# Side-chain swaps in a nanobody against an Akkermansia flavodoxin-like protein

The starting design was a nanobody (VHH) that sat with all three CDR loops against a flavodoxin-like domain-containing protein from Akkermansia. All structures and binding effects described here were computed, not measured.

Target sequence: MEITIIYGTETGNSESLAQDARAKLTKLGHQAKVVDMEGMTVEQLKNAGTLLVITSTWGDGEPPTNAEALHQELKDSSEDLSEVSYAVFALGDEFYENFCQAGKDFDSFLECLKAQRLLPVVLSNGDHDDTFPEWVDAIAEKLS

Starting design: EVQLVESGGGLVQAGGSLRLSCVASGIDVRYYRIAWYRQPPGNERDWVATIQLSIIKYADSVKGRFTVSRDNAKNTLYLQMNSLEPEDTATYYCWDEFTDIWGQGTLVTVSS

Computed backbone of the complex, before any changes:
């Protein structure tokens, strides 16, 4: 399967997880690539095949800096993403009111553009070392 | 359509045990973030436990006494409640965070 993994990060955690997912999915026989959300457009997402979104959230619910443009473009878009399948993994901290809000936004925006959800958004509360490998396994199962 | 149906509540003596069930339809309990909440009479709902994938978190007030488990084949969550105290008296609900759907609840009464 062709798989496009996009990440939104301030500190590199989401990028590191994206590379881990790519390595595992490639080992299972998929064609996976990791792409920085910076400079990515909704038009480019139409060709993603399977789209995996890995993103953190600022304390006030905002996306990371490298994800701001894509977040806004998805919110405003009328593109048809019905040929795209997707899943979202959100890194967050329940201490903040807007827990995992950026990830929830991406999930909702992609649904509004008719993308096909593989899994409900997975919300990580500082426990991604435990939850992330299981998320990748669940995706691999859905794709088989 | 998403539905959650709790069962297994009843009257139990302090120190006793009960197992509650939450049967889901319209969602797969394997992948959804589902929580147990309880509402003591005349009070607000209190969080009890949450399961997401294989990760389970518990409220401090129930740690060591309550256990969440899942039967994927039956699409069912369980709440095993041991060493029950009168303060555990409440209506117990399961809740799916993604869909914001609540079950109707099951009443647990713990008598001294």
């Amino acid at each position: 399967m062709e798989i496009t993994i996009i990440y939104g990060t301030e500190t590199g955690n989401s990028e590191s997880l994206a590379q881990d997912a790519r390595a595992k999915l490639t080992k299972l026989g998929h064609q996976a690539k990791v792409v920085d959300m910076e400079g990515m457009t909704v038009e480019q997402l139409k060709n993603a095949g399977t789209l995996l979104v890995i993103t953190s959230t600022w304390g006030d619910g905002e996306p990371p800096t490298n994800a701001e443009a894509l977040h806004q473009e998805l919110k405003d878009s009328s593109e048809d993403l019905s040929e795209v399948s997707y899943a979202v993994f959100a890194l967050g901290d329940e201490f903040y009111e807007n827990f995992c809000q950026a990830g929830k936004d991406f999930d909702s925006f992609l649904e509004c553009l008719k993308a096909q959800r593989l899994l409900p958004v997975v919300l990580s509360n500082g426990d991604h070392d435990d939850t992330f490998p299981e998320w990748v396994d669940a995706i691999a199962e859905k794709l088989s | 359509e998403v539905q959650l149906v709790e069962s297994g509540g009843g009257l139990v003596q302090a120190g006793g045990s009960l197992r509650l069930s939450c049967v889901a339809s319209g969602i797969d309990v394997r992948y959804y973030r589902i929580a147990w909440y309880r509402q003591p009479p005349g009070n607000e709902r209190d969080w009890v436990a949450t399961i997401q994938l294989s990760i389970i978190k518990y409220a401090d007030s129930v740690k060591g006494r309550f256990t969440v488990s899942r039967d994927n084949a039956k699409n069912t969550l369980y709440l095993q409640m041991n060493s029950l105290e009168p303060e555990d008296t409440a209506t117990y609900y399961c809740w799916d965070e993604f869909t914001d759907i609540w079950g109707q609840g099951t009443l647990v009464t713990v008598s001294s």

Residues are numbered sequentially along each chain, not by an antibody scheme. In the binder's CDR1, Y31 lay between a target loop (L119, P120) and helix (A138, K142), while R30 paired with target E141. CDR2 reached from the target strand at V122 and L123 to the helical surface around E134, and F98 of CDR3 rested on target R117, P120 and V121. Each variant was compared with the working design, the best obtained up to that point.

## L53->H and S54->T

Binder L53 had rested against target V122, E134 and W135, and binder S54 had hydrogen-bonded to E134 through both backbone and side chain. The swaps were predicted to make the nanobody a far poorer binder. No reliable pose emerged. Polar histidine may have suited the partly nonpolar patch badly, or threonine's extra methyl group may have disturbed the hydrogen bonds.

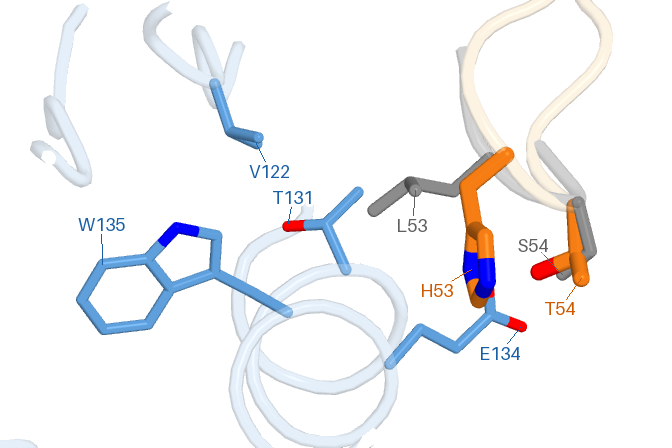
L53->H and S54->T overlaid on the earlier pose near target V122, E134 and W135, with old side chains gray, new ones orange and target residues blue. Only one of the repeated predictions is pictured each time, with dashes for its possible hydrogen bonds; a bond that most other predictions lack is treated as absent in the text.

## Y31->F, R33->S, L53->G and F98->W

Binder Y31 had bridged the target's loop and helix, R33 had paired with target E94, and L53 and F98 had covered the patches around target V122 and P120, respectively. Once these swaps were made, the modelled interaction was severely undermined. The binder could not be placed with confidence. Losing both a salt bridge and the leucine side chain was a plausible cause.

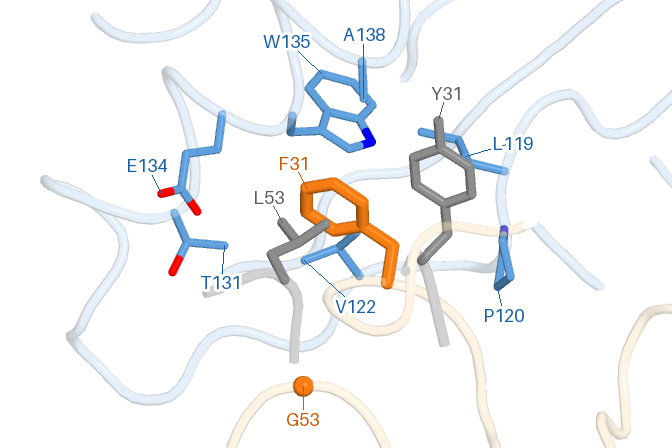
Y31->F and L53->G beside target L119, P120, V122 and E134.

## Y31->I, R33->Q, L53->H and S54->L

Binder Y31 had hydrogen-bonded to target E141, R33 had paired with target E94, and L53 and S54 had both met target E134. With these swaps, the binder was expected to hold the target much less firmly. Its position was uncertain, but removing two hydroxyl groups and a positive charge probably left all three glutamates with poorer partners.

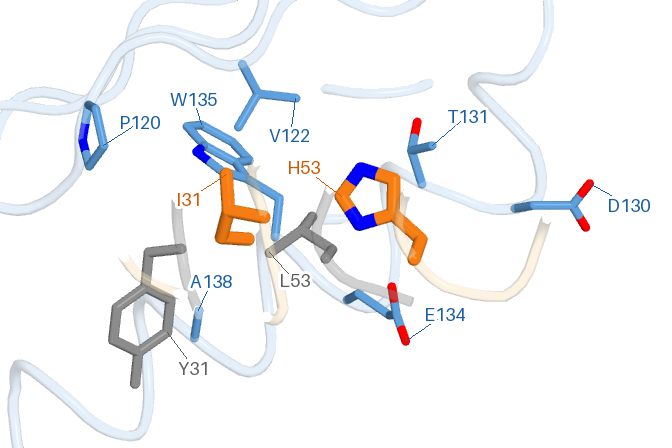
Y31->I and L53->H near target P120, V122, E134 and A138.

## R30->P, Y31->S, Y32->F and S54->T

Binder R30 and Y31 had engaged target E141, both tyrosines had touched target P120, and S54 had bonded to target E134. The variant was predicted to lose much of its affinity. It had no dependable pose. Serine could hardly fill the space of a tyrosine, and proline may have distorted CDR1 as well as removing its salt bridge to E141.

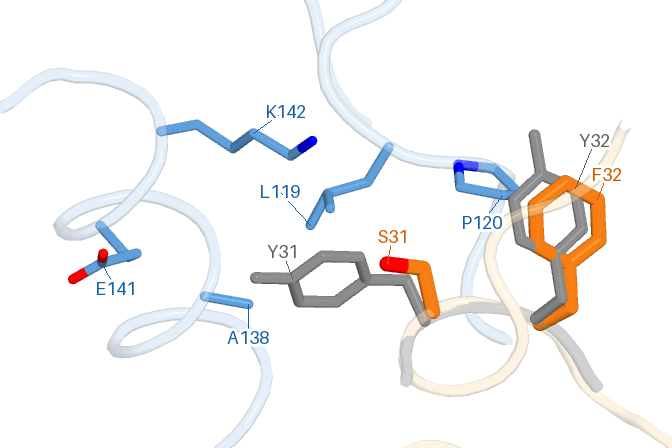
Y31->S and Y32->F beside target L119, P120 and E141.

## Y31->H and L53->H

Binder Y31 had lain against target L119, P120, A138 and K142, and binder L53 against target V122, E134 and W135. The computed verdict was a large loss. No trustworthy contacts could be read, but histidine may have been too polar for one or both surfaces, despite its aromatic ring.

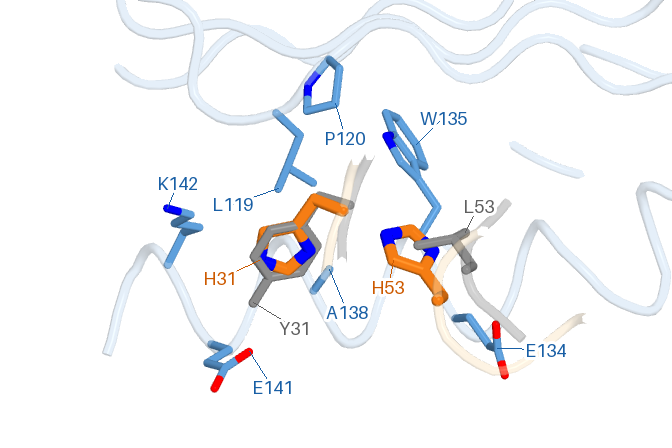
Y31->H and L53->H among target L119, P120, E134 and W135.

## Y31->F and I55->V

The hydroxyl of binder Y31 had bonded to target E141, and binder I55 had touched target D130 and T131. Against the working design, these swaps were predicted to give a better binder, and both were carried forward.

F31 kept the ring's packing without the hydrogen bond, suggesting that the ring mattered more than the hydroxyl. V55 touched only target T131. Nearby, binder L53 also reached T131, and binder K57 gained a hydrogen bond to the backbone of target N125, so the smaller valine may have let CDR2 settle differently.

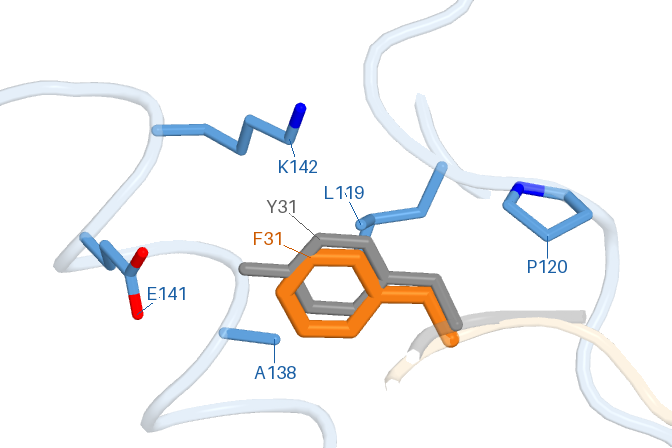
Y31->F among target L119, P120, A138, E141 and K142.

## L53->R and S54->W

Binder L53 had contacted target V122, T131 and E134, with binder S54 hydrogen-bonded to that glutamate. After the swaps, the predicted interaction was greatly weakened. No clear pose was found. Although arginine might seem suited to an acidic helix, two bulky side chains probably crowded the site, and the serine hydroxyl was gone.

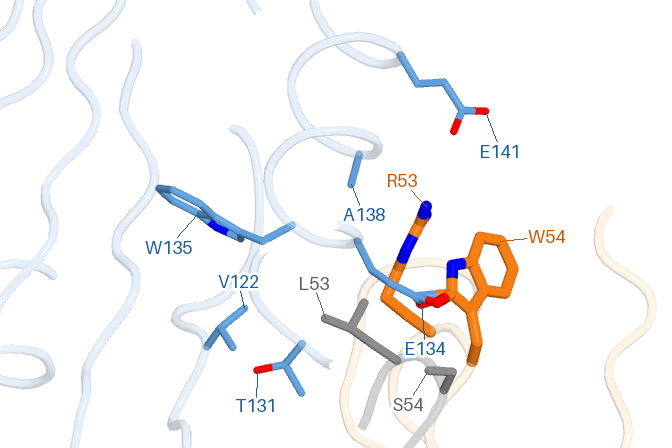
L53->R and S54->W beside target V122, T131, E134 and W135.

## V29->I, F31->Y, L53->Y and T99->D

Binder V29 and T99 had made no lasting target contact. F31 had sat between the target's loop and helix, and L53 against target V122, T131 and E134. With these swaps, the binder was predicted to hold the target more firmly, and all four entered the working design.

Y31 regained its hydrogen bond to target E141, and Y53 lay against target V122 and E134. Binder V55 gained contact with target D127, while binder Q52 lost contact with target V122. The restored bond or the broad ring at position 53 may have helped. I29 and D99 still made no steady contact, so any contribution from them was unexplained.

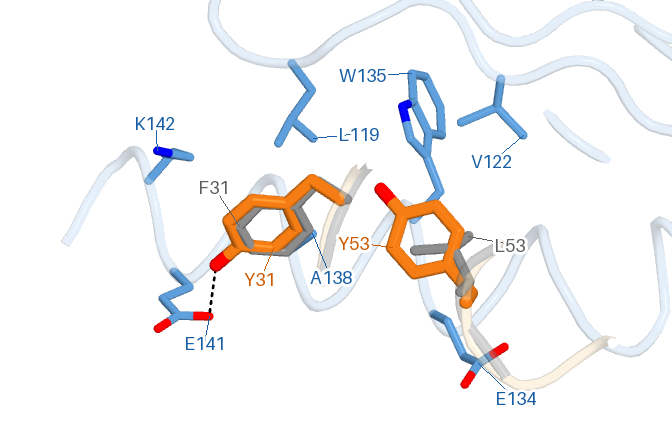
F31->Y and L53->Y near target L119, V122, E134 and E141.

## Y53->K and V55->T

Binder Y53 had covered target V122 and E134, and binder V55 had touched target D127, D130 and T131. This variant was expected to suffer a large drop in affinity. Its placement was unresolved. Both swaps increased polarity, which suggested that this surface rewarded packing more than charge, despite its acidic residues.

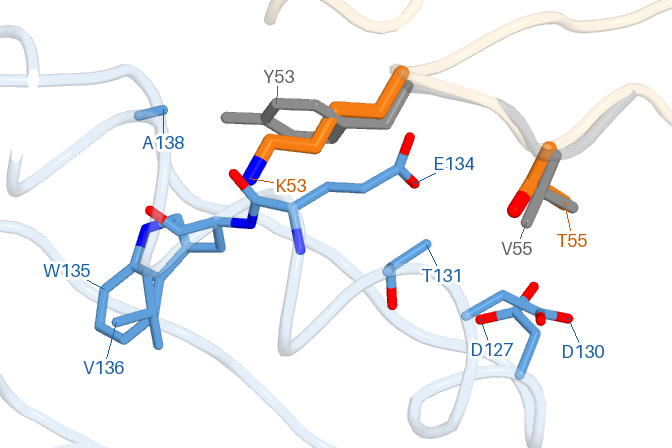
Y53->K and V55->T overlaid on the earlier pose near target D127, D130, T131 and E134.

## Y31->V, Y32->N, R33->Q and F98->A

Binder Y31, Y32 and F98 had surrounded target P120, while binder R33 had engaged target E94 and the backbone of L123. The computed result was a heavy loss.

V31 touched target L119 and P120 but no longer reached the helix. N32 stayed against target P120, whereas Q33 and A98 only grazed the target. The salt bridge to target E94 disappeared, and binder E97 came close to that like charge. Thinner packing and repulsion probably outweighed the contacts gained elsewhere.

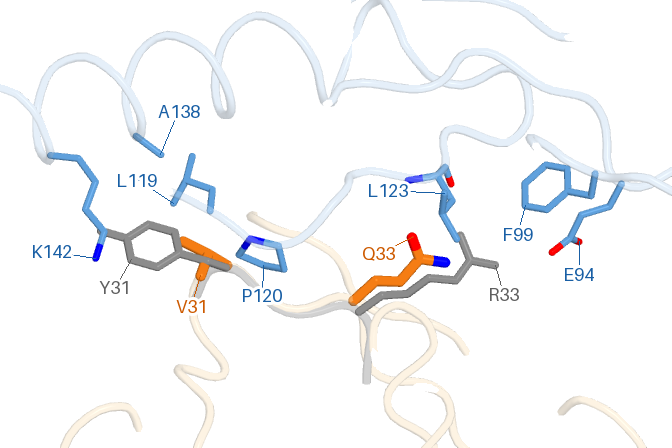
Y31->V and R33->Q near target E94, L119, P120 and L123.

## Y31->L and Y53->K

Binder Y31 had spanned the gap from target L119 to E141, and binder Y53 had rested on target V122 and E134. The pair was predicted to give a much poorer binder than the working design. No convincing pose remained. Lysine at position 53 again accompanied a large loss, although removing the ring at position 31 may have contributed.

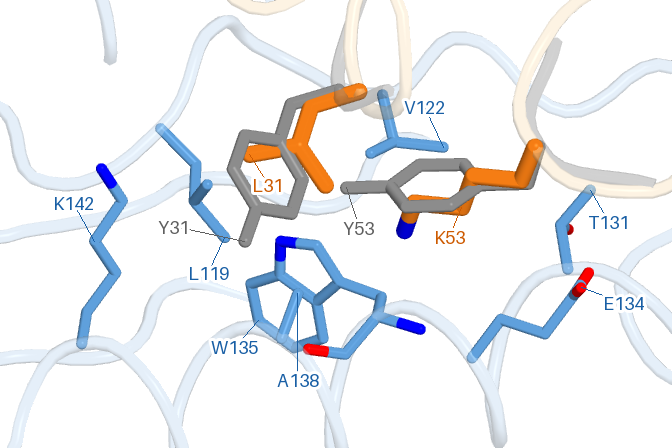
Y31->L and Y53->K overlaid on the earlier pose near target L119, V122, E134 and A138.

## R30->Y and Y31->V

Binder R30 and Y31 had both held target E141, by a salt bridge and a hydrogen bond respectively. Once they were replaced, the modelled interaction was badly undermined.

Y30 bonded to target E134 instead, and V31 reached only target L119 and P120. CDR2 also lost contacts, including the bond from binder Q52 to the backbone of target L123. Releasing the helix around E141 may have shifted the whole binder.

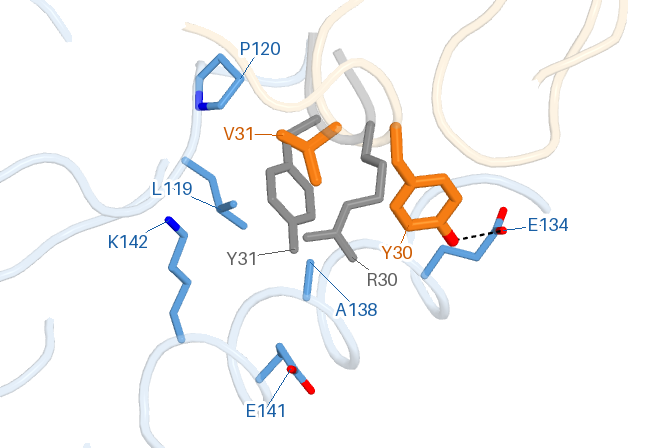
R30->Y and Y31->V beside target L119, P120, E134 and E141.

## Y31->L and V55->I

Binder Y31 had touched both the target's loop and its helix, and binder V55 had met target D127, D130 and T131. With these swaps, the binder was expected to grip the target less firmly.

L31 retained only target L119, I55 did not touch target D127, and binder Q52 lost its bond to target L123. Hydrophobicity alone seemed insufficient at position 31, where leucine lacked the reach of a ring, though the return to isoleucine may also have carried a cost.

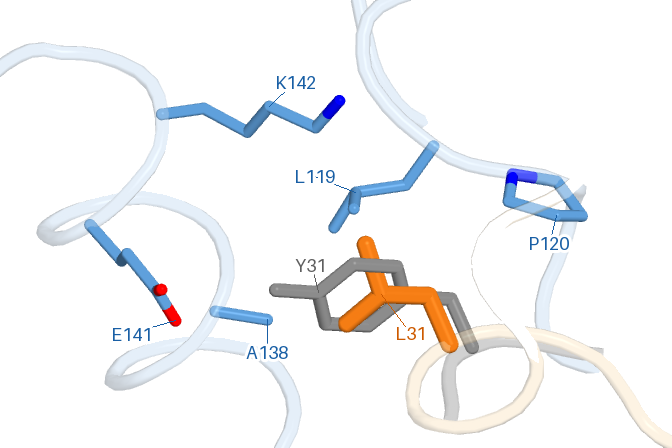
Y31->L among target L119, P120, A138, E141 and K142.

## I34->L and K57->P

Binder I34 had made no steady target contact, whereas binder K57 had formed a salt bridge with target D127 and a hydrogen bond to the backbone of N125. The variant was predicted to gain affinity, and it became the working design.

Neither new residue held on to the target, and binder R33 exchanged its hydrogen bond to the backbone of target L123 for packing against that residue. These contacts did not explain the gain. Proline may have stiffened the end of CDR2, or leucine may have adjusted the nanobody's core.

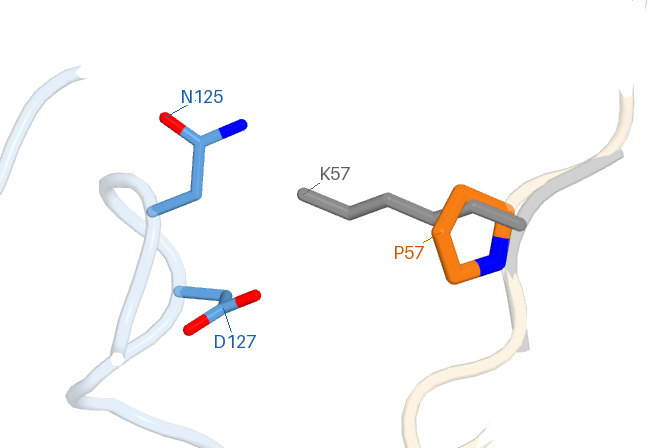
K57->P beside target N125 and D127.

## Q52->Y, Y53->L, V55->Y and F98->H

Binder Q52 had bonded to the backbone of target L123. Y53 had touched target V122 and E134, V55 target D127 and T131, and F98 target R117, P120 and V121. The computed verdict was a large loss.

Y52 lay against target V122, T131 and E134, L53 kept only E134, and Y55 added target D130. H98 bonded to the backbone of target V121 but left R117. Binder R33 switched from target E94 to D127, and binder S54 lost its side-chain bond to target E134. The new tyrosines may have gained packing at the expense of the polar anchors.

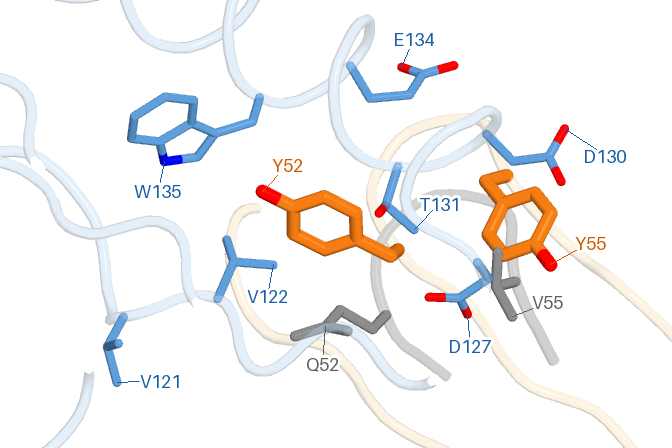
Q52->Y and V55->Y near target V122, D127, T131 and E134.

## The final design and what the target favored

The best design carried V29->I, I34->L, L53->Y, I55->V, K57->P and T99->D. It was predicted to bind far better than the start, with a confidently modelled interface.

Final design: EVQLVESGGGLVQAGGSLRLSCVASGIDIRYYRLAWYRQPPGNERDWVATIQYSVIPYADSVKGRFTVSRDNAKNTLYLQMNSLEPEDTATYYCWDEFDDIWGQGTLVTVSS

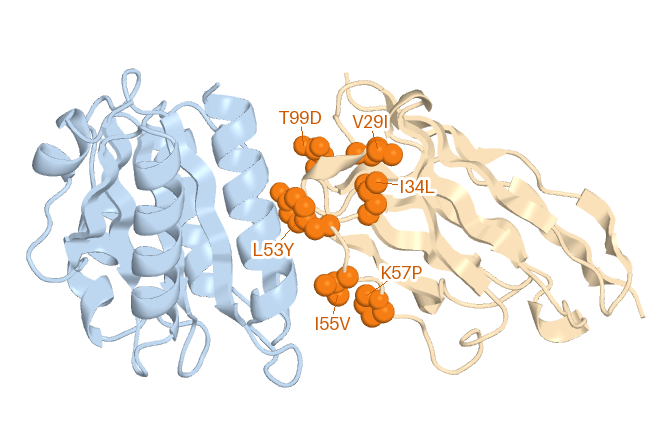
The final complex, with the target pale blue, the binder pale orange and side chains that differ from the start as orange spheres.

Because every variant combined swaps, preferences at single positions remained inferences. The predictions favored tyrosine or phenylalanine at binder position 31, spanning target L119, P120, A138 and K142. At position 53 they favored tyrosine, or otherwise leucine, against target V122 and E134, and at position 55 a compact valine. Binder Y32 and F98 completed the aromatic packing around target P120.

The favored polar anchors were binder R30 with target E141, R33 with target E94, Q52 with the backbone of target L123, and a small S54 with target E134. The salt bridge from binder K57 appeared dispensable. The predictions argued against aliphatic or smaller polar residues at position 31, histidine, glycine or positive charge at 53, anything larger than serine at 54, and bulky rings at 52 and 55 together.